Redesigning a minibinder against a GIY-YIG nuclease family protein

The target was a GIY-YIG nuclease family protein from a Chloroflexota bacterium, possibly a single domain of it. The site spanned several strands and the helices and loops beside them. A 67-residue minibinder began with one strand paired to the target's and a helix lying across the neighboring surface.

Target sequence: MTTRNNSGTYALVIYLPRTQTIRIGALGEHKFSRGYYMYIGSAMNGLAARIARHLVHNRLANRSHNERDQRAVSRWRERKKKMHWHIDYLLEHARVTEVMTHQGTERFECLWAQAALALPKTKVVVPRFGASDCKCATHLIYFGRRPPEEMKDEG

Starting binder: MEEDDGVRRYHFDPDDPSDRRRIMEMAREDIRAPPDDGYSEARQARAVIMMAVFEVEEERRRRRRRQ

Co-folded model of the target and the binder:
């Protein structure tokens, strides 16, 4: 049995190094611009464990791009069989740079998403990303970025 | 949480006045930080979300006290 201090709302700040098209499970293929994104989620049992799961998934995905690391490539193939959340698909191609957390028994993910979406120059790339249980347009917010000429694909 | 994996971690409690002050100061520093490749937008987003979360929490506190 978990305590109420094991619950809360979190946000992942995510950097995508190249503009690319990514399939997000059943939501289909979407074009993602290079730059920074924020994903907002919540956990009722095990906030720290949920965050650790995302970070492990992201680390294994990133290491699998080094084809000389055969163990990382093999571990990533096995982990891909367990794709669970929409964010899992994006994290194959992007890197988590920051985590924000708020511990508490009340879930604020929709309020965080609504607050973020009210900011000027934010964009919805994938409608309903992570938002099946609420009225938010998305729980993945894209924030403006530098001109594309300066942010060419770098690999 | 530590930076061993290169990930910065921020924990905050909007109902704790010391956390509110700390987060507001961090937000001001993030807005003033020198630019780096693609990060300035994330710093601004983090700051604005933290401030917006405090605004939402304050309004909820007022509403609860009136009921």
């Amino acid at each position: 049995m978990t305590t109420r201090n094991n619950s809360g709302t979190y946000a992942l700040v995510i950097y995508l190094p190249r503009t690319q098209t990514i399939r997000i499970g059943a939501l289909g293929e979407h074009k993602f611009s290079r730059g920074y994104y924020m994903y907002i989620g919540s956990a009722m049992n095990g906030l720290a464990a949920r965050i650790a799961r995302h970070l492990v998934h992201n680390r294994l995905a990133n290491r699998s791009h080094n084809e000389r690391d055969q163990r990382a490539v093999s571990r990533w193939r096995e982990r891909k069989k367990k794709m669970h959340w929409h964010i899992d698909y994006l994290l194959e191609h992007a890197r988590v740079t920051e985590v924000m957390t708020h511990q508490g028994t009340e879930r604020f993910e929709c309020l965080w998403a609504q607050a973020a979406l009210a900011l000027p120059k934010t964009k919805v790339v994938v409608p309903r990303f992570g938002a099946s249980d609420c009225k938010c347009a998305t729980h993945l917010i894209y924030f403006g970025r530098r001109p594309p000429e300066e942010m060419k694909d770098e690999g | 949480m530590e930076e061993d994996d290169g990930v910065r971690r921020y924990h905050f409690d909007p109902d704790d006045p010391s956390d509110r002050r700390r987060i507001m100061e961090m937000a001001r520093e993030d807005i003033r930080a020198p630019p780096d490749d693609g990060y300035s937008e994330a710093r601004q987003a983090r700051a604005v979300i933290m401030m917006a979360v405090f605004e939402v929490e304050e309004e909820r506190r007022r509403r609860r006290r009136r009921q």

All structures and outcomes here were computed, with changes in binding reflecting how a model rated each variant's interface, not any measurement. Each round altered the parent, meaning the best design up to that point.

Round 1 made I49E and E57K. With these installed, the binder was predicted to be far inferior, and the parent was retained. In the binder's helix, Ile49 had rested on target Met38 and Ala116, and Glu57 on target Phe108. The variant could not be placed reliably. Burying a charge on a nonpolar patch is a plausible cause, though the charge reversal at 57 may have contributed.

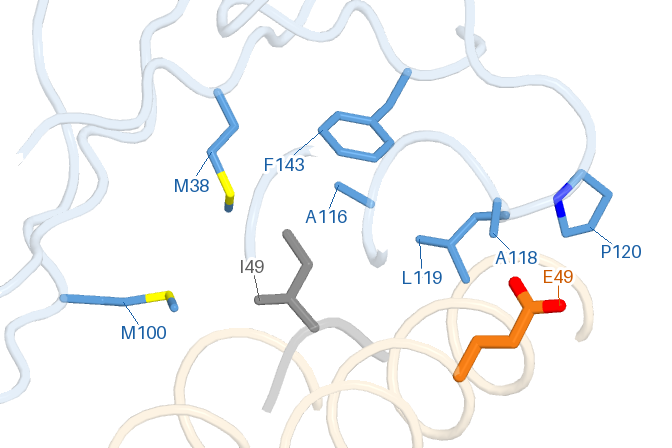
I49E overlaid on the parent's pose near target Met38, Met100 and Ala116, with the old side chain gray, the new one orange and target residues blue. Throughout, dashed lines are the polar contacts of just the one model drawn; some don't hold up in repeat predictions, and the text doesn't count them.

Round 2 made D13N and V56W. Our calculations indicated that the pair strongly favored complex formation, and the variant became the parent. Binder loop position 13 had no consistent contact with either side chain. In the helix, Val56 had reached only target Leu111, whereas Trp56 also covered target Glu106 and Phe108. The broad indole ring probably buried more surface, although it was not tested alone.

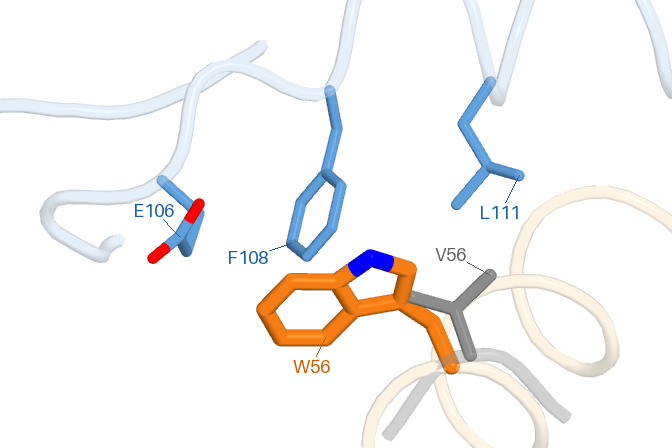
V56W beside target Glu106, Phe108 and Leu111, with the old binder overlaid on the new pose.

Round 3 made Y10M and M50A, which weakened predicted affinity, so neither was kept. Met10 preserved the binder strand's backbone pairing with target Val99 and Thr101 but lost the tyrosine's packing against target Glu98 and Met100. The short Ala50 in the helix hardly reached Met100 either. Uncovering that methionine from both sides likely explains the decline.

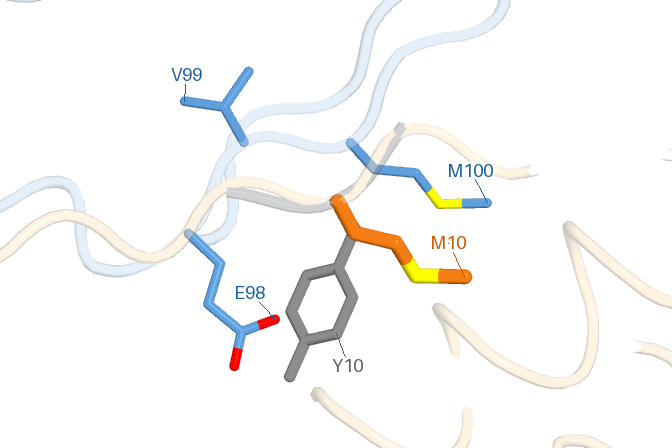
Y10M beside target Glu98, Val99 and Met100.

Round 4 looked at G6R and R60H. The prediction was reduced binding, and the parent stayed. Binder strand position 6 only grazed target Thr97 before and after, and helix position 60 had no steady partner in either design. Binder Met50 lost its packing on target Met100, but the altered positions offered no clear explanation.

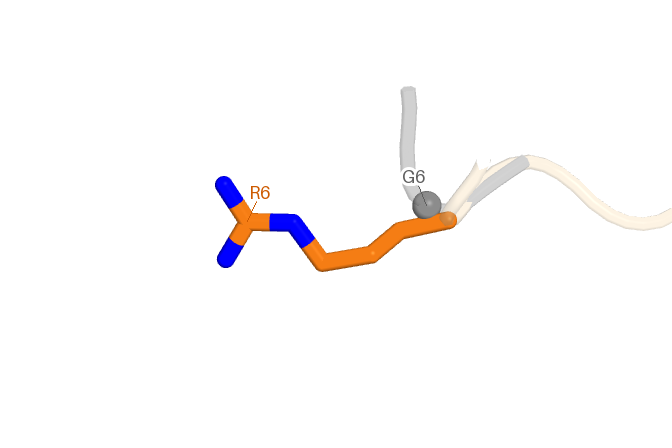
G6R, with no target residue near enough to be drawn.

Round 5 made V7R and D36G. The resulting binder was expected to be much poorer and was dropped. Binder Val7, in the strand, had nestled against target Leu55, Val96 and Glu98, while the backbone of binder Asp36, in a loop, had hydrogen-bonded to target Arg145. No dependable pose emerged. A long, charged arginine may have fitted the valine's niche badly, or glycine may have loosened the loop.

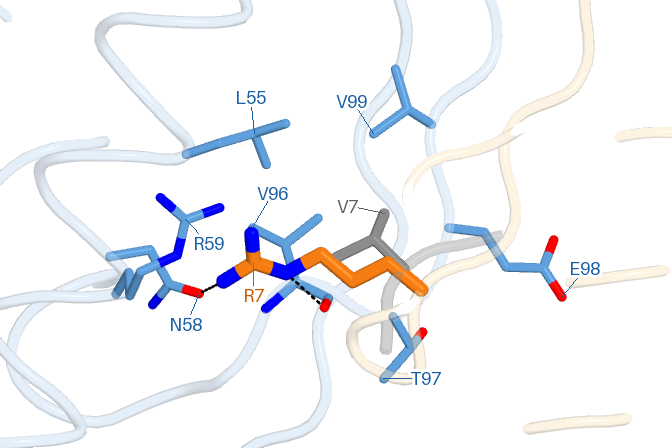
V7R near target Leu55, Arg59, Val96 and Glu98.

Round 6 made E41Q and I49F in the helix. The calculations indicated that they disfavored complex formation, and the parent stood. Gln41 stayed on target Phe143 and added a hydrogen bond to the backbone of target Pro120. Ile49 had touched target Met38, Met100 and Trp112, but Phe49 kept only Trp112, and binder Val48 and Trp56 also lost packing. The rigid ring may have disturbed the helix's seating.

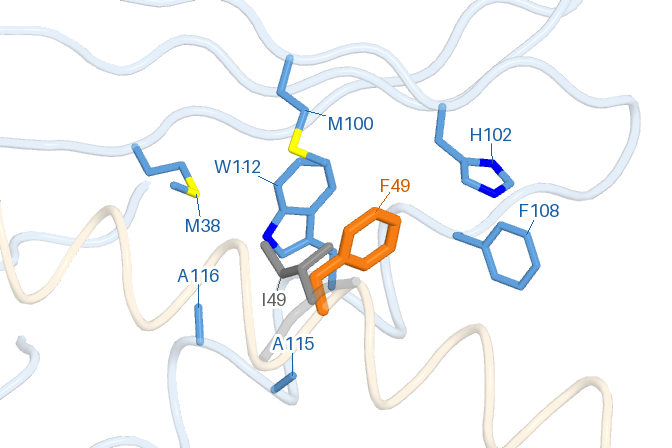
I49F among target Met38, Met100, Phe108 and Trp112.

Round 7 made H11I and D37G, which left predicted affinity about as it was and were not adopted. In the binder's strand, Ile11 gave up the histidine's hydrogen bond to target Thr101. In the loop, Gly37 formed backbone hydrogen bonds with target Arg145 and Arg146 that Asp37 had lacked. Gains and losses may have cancelled.

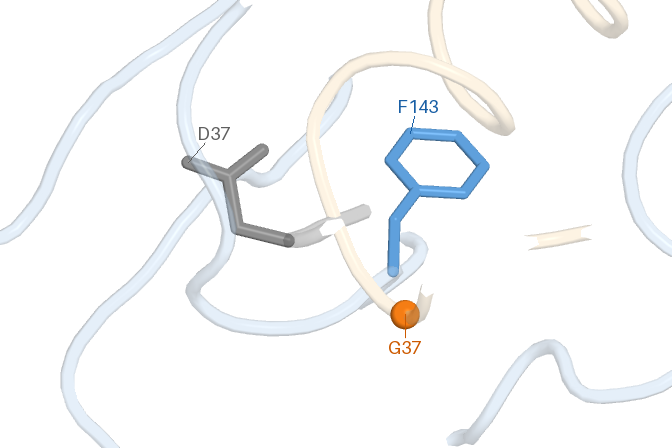
D37G near target Phe143, with the old binder overlaid on the new pose.

Round 8 examined E41L and A42V. The model called for enhanced binding, and both entered the parent. Each of these helix positions had touched only target Phe143. Leu41 now also reached target Leu119, Lys121 and Thr122, and Val42 added target Val13 and Tyr36. Nonpolar side chains apparently filled this region better than a carboxylate and a methyl group. Elsewhere, binder Glu57 gained a hydrogen bond to target His102.

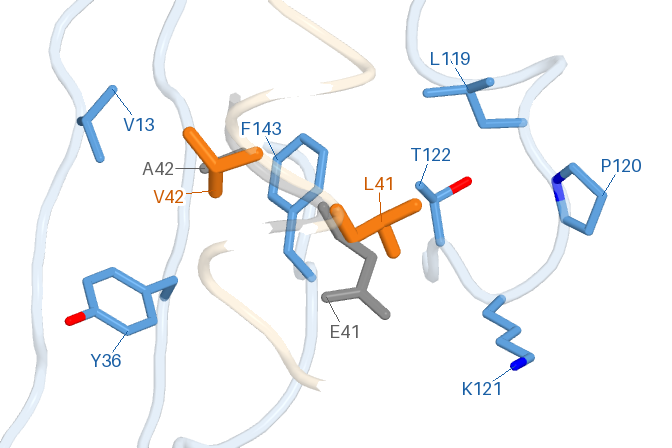
E41L and A42V among target Val13, Tyr36, Leu119, Lys121, Thr122 and Phe143.

Round 9 made R8W and V48M. With these in place, the binder was predicted to be roughly equivalent, so the parent remained. Trp8 kept the strand's backbone bonds to target Thr97 and Val99 and leaned on target Glu98, which binder Tyr10 ceased to pack against. Met48, in the helix, met target Ala115 and Leu119 just as valine had. The extra bulk seemed to add little.

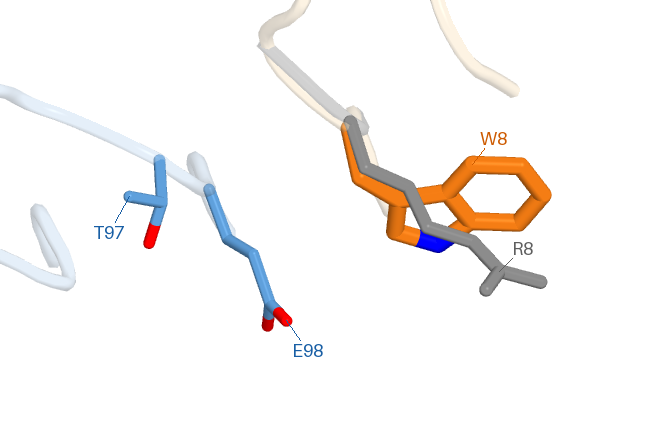
R8W beside target Thr97 and Glu98.

Round 10 made R9E and R46Q. Our calculations showed complex formation to be less favorable, and both were discarded. Binder strand position 9 stayed at the fringe of the interface. In the helix, Gln46 still lay on target Met100 but replaced the arginine's salt bridge to target Glu98 with a neutral hydrogen bond. Binder Tyr10 and Tyr39 also stopped packing on Glu98, suggesting that the arginine helped organize this cluster.

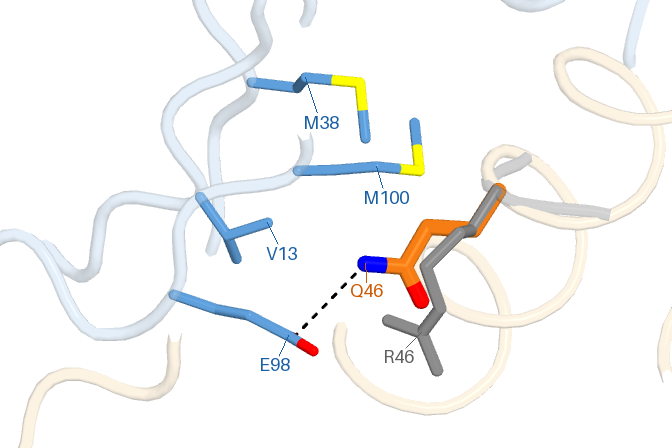
R46Q near target Val13, Met38, Glu98 and Met100.

Round 11 combined H11I with A52I. Predicted affinity improved, and the variant became the parent. Ile11 again lost the hydrogen bond to target Thr101, while helix residue Ile52 met target Leu111 as alanine had. A larger aliphatic group might cover that leucine more fully, but no new contact accounted for the gain, and neither change was tested alone.

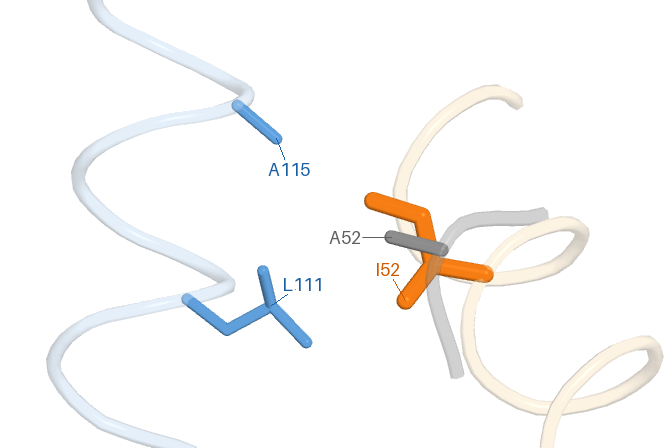
A52I beside target Leu111 and Ala115.

Round 12 looked at Y10W and G38Y. Binding was computed to fall, and the parent was kept. Trp10 preserved the strand pairing and its contact with target Met100, but hydrogen-bonded to target Glu98 instead of packing on it. In the binder's helix, Tyr38 touched target Tyr36, Gly144 and Arg145 while losing the glycine's backbone bond to Arg145. The added rings may have disrupted a closer fit.

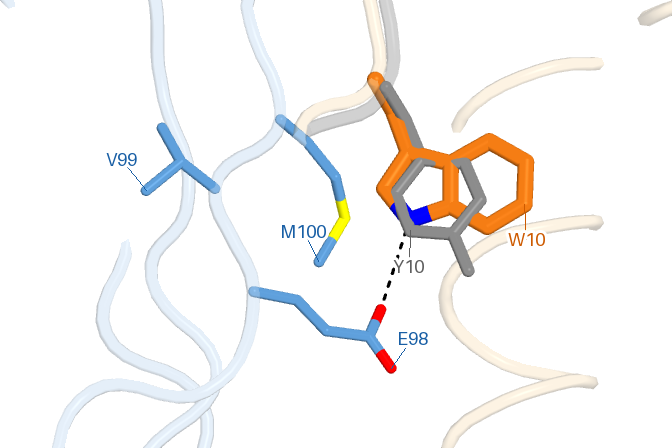
Y10W beside target Glu98, Val99 and Met100.

Round 13 made I11D and R46W. The binder carrying them was predicted to be far weaker and was set aside. Asp11 restored a hydrogen bond to target Thr101. Trp46 packed against target Ala11, Val13, Met38 and Met100 but could form no salt bridge with target Glu98, possibly leaving that acid poorly compensated. Binder Asn13 also lost hydrogen bonds it had by then acquired with target His102 and the Gln103 backbone.

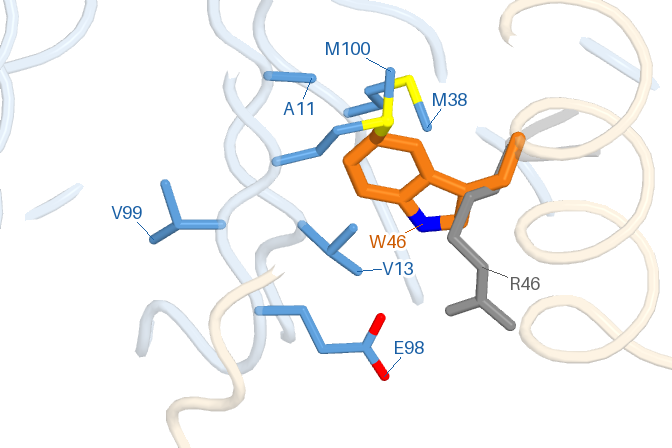
R46W among target Ala11, Val13, Met38, Glu98 and Met100.

Round 14 made D37T and R46K. The calculations indicated that they strongly disfavored complex formation, so the parent held. Thr37 touched target Pro147 as aspartate had, and Lys46 kept both the Glu98 salt bridge and the Met100 packing, although binder Asn13 left target His102. These contacts hardly explain so large a drop. If position 46 was responsible, arginine's reach and flat, multiply hydrogen-bonding tip mattered beyond its charge.

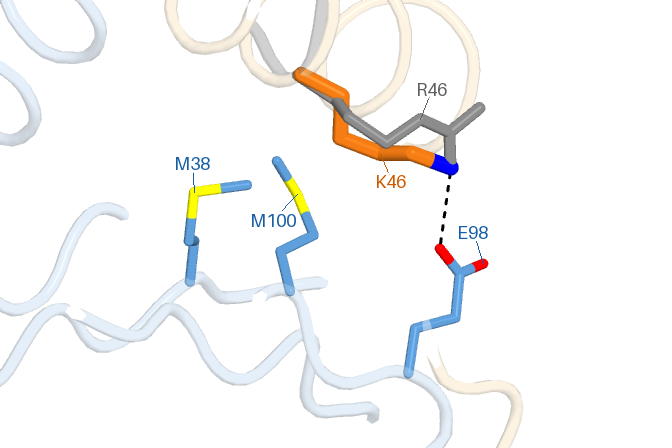
R46K near target Met38, Glu98 and Met100.

Round 15 made F12N and E57H, which sharply weakened predicted affinity and were not carried forward. In the binder's loop, Asn12 kept the backbone bond to target Thr101 but lost the phenylalanine's packing on target Met100 and Trp112. His57 touched target His102 without the glutamate's hydrogen bond. A small polar residue at 12 probably left a nonpolar patch uncovered.

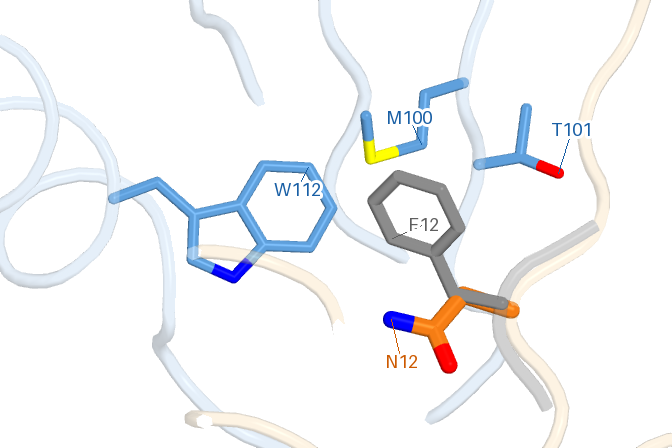
F12N near target Met100, Thr101 and Trp112.

Round 16 examined N13Q and Y39M. The forecast was reduced binding, leaving the parent in place. The longer Gln13 still bonded to the backbone of target Gln103 but no longer to target His102. Met39, in the helix, stayed on target Tyr36 and reached target Pro147, yet lost the tyrosine's packing and hydrogen bond with target Glu98. Either missing polar contact could have mattered.

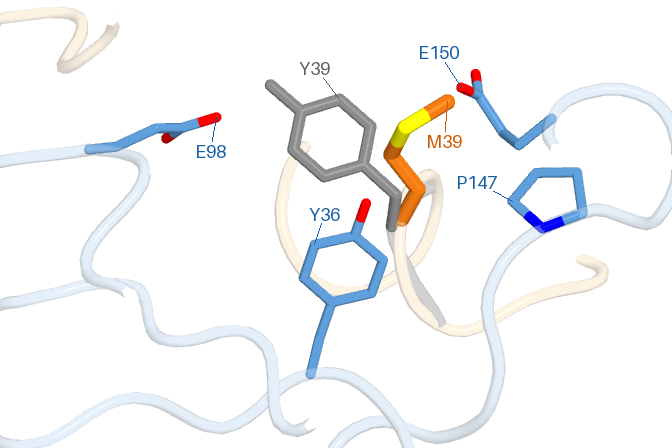
Y39M near target Tyr36, Glu98 and Pro147.

Round 17 made Q44R and E57Q in the helix. With these installed, the binder was predicted to be inferior, and the parent was retained. Arg44 lay against target Leu119 much as glutamine had. Gln57 scarcely reached target His102, and binder Asn13 also lost its hydrogen bond there, suggesting that the acid at 57 helped secure this histidine.

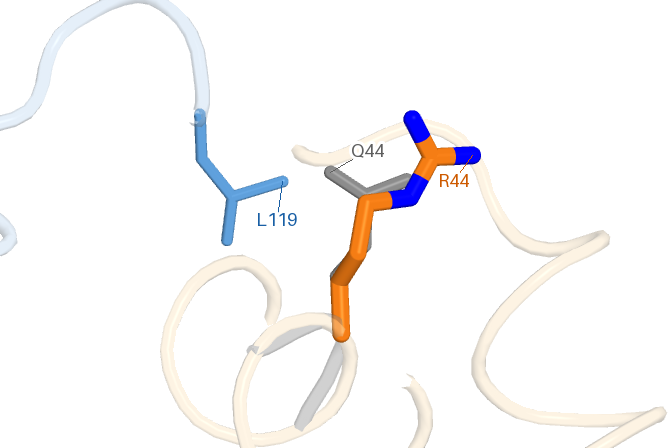
Q44R beside target Leu119.

The best design was the variant from round 11, carrying H11I, D13N, E41L, A42V, A52I and V56W. It was predicted to bind far better than the starting binder, with a confidently modelled interface.

Final binder: MEEDDGVRRYIFNPDDPSDRRRIMEMAREDIRAPPDDGYSLVRQARAVIMMIVFEWEEERRRRRRRQ

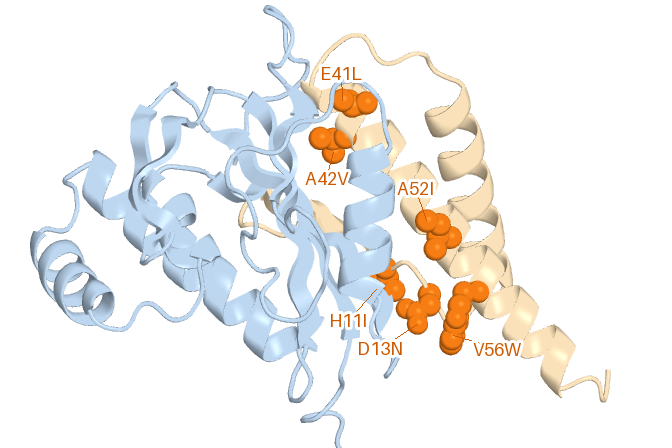
The final complex, with the target pale blue, the binder pale orange and side chains that differ from the start as orange spheres.

For this target, the predictions favored a binder strand paired through its backbone with target Thr97, Val99 and Thr101, backed by nonpolar packing. Binder Val7 sat by target Val96, and aromatic Tyr10 and Phe12 covered target Met100. Along the helix, the preferred designs had aliphatic Leu41 and Val42 around target Phe143, Ile49 on target Trp112, Ile52 on target Leu111 and a large ring, Trp56, on target Phe108. The favored polar partners were binder Arg46 and Tyr39 for target Glu98, and binder Asn13 and Glu57 for target His102.

Because changes came in pairs, preferences at single positions remain inferences. With that caution, the predictions argued against charged or polar residues at binder positions 7, 12 and 49, phenylalanine at 49, a bulky ring in place of Gly38, and replacing Tyr10, Glu57 or Arg46, the last even with lysine.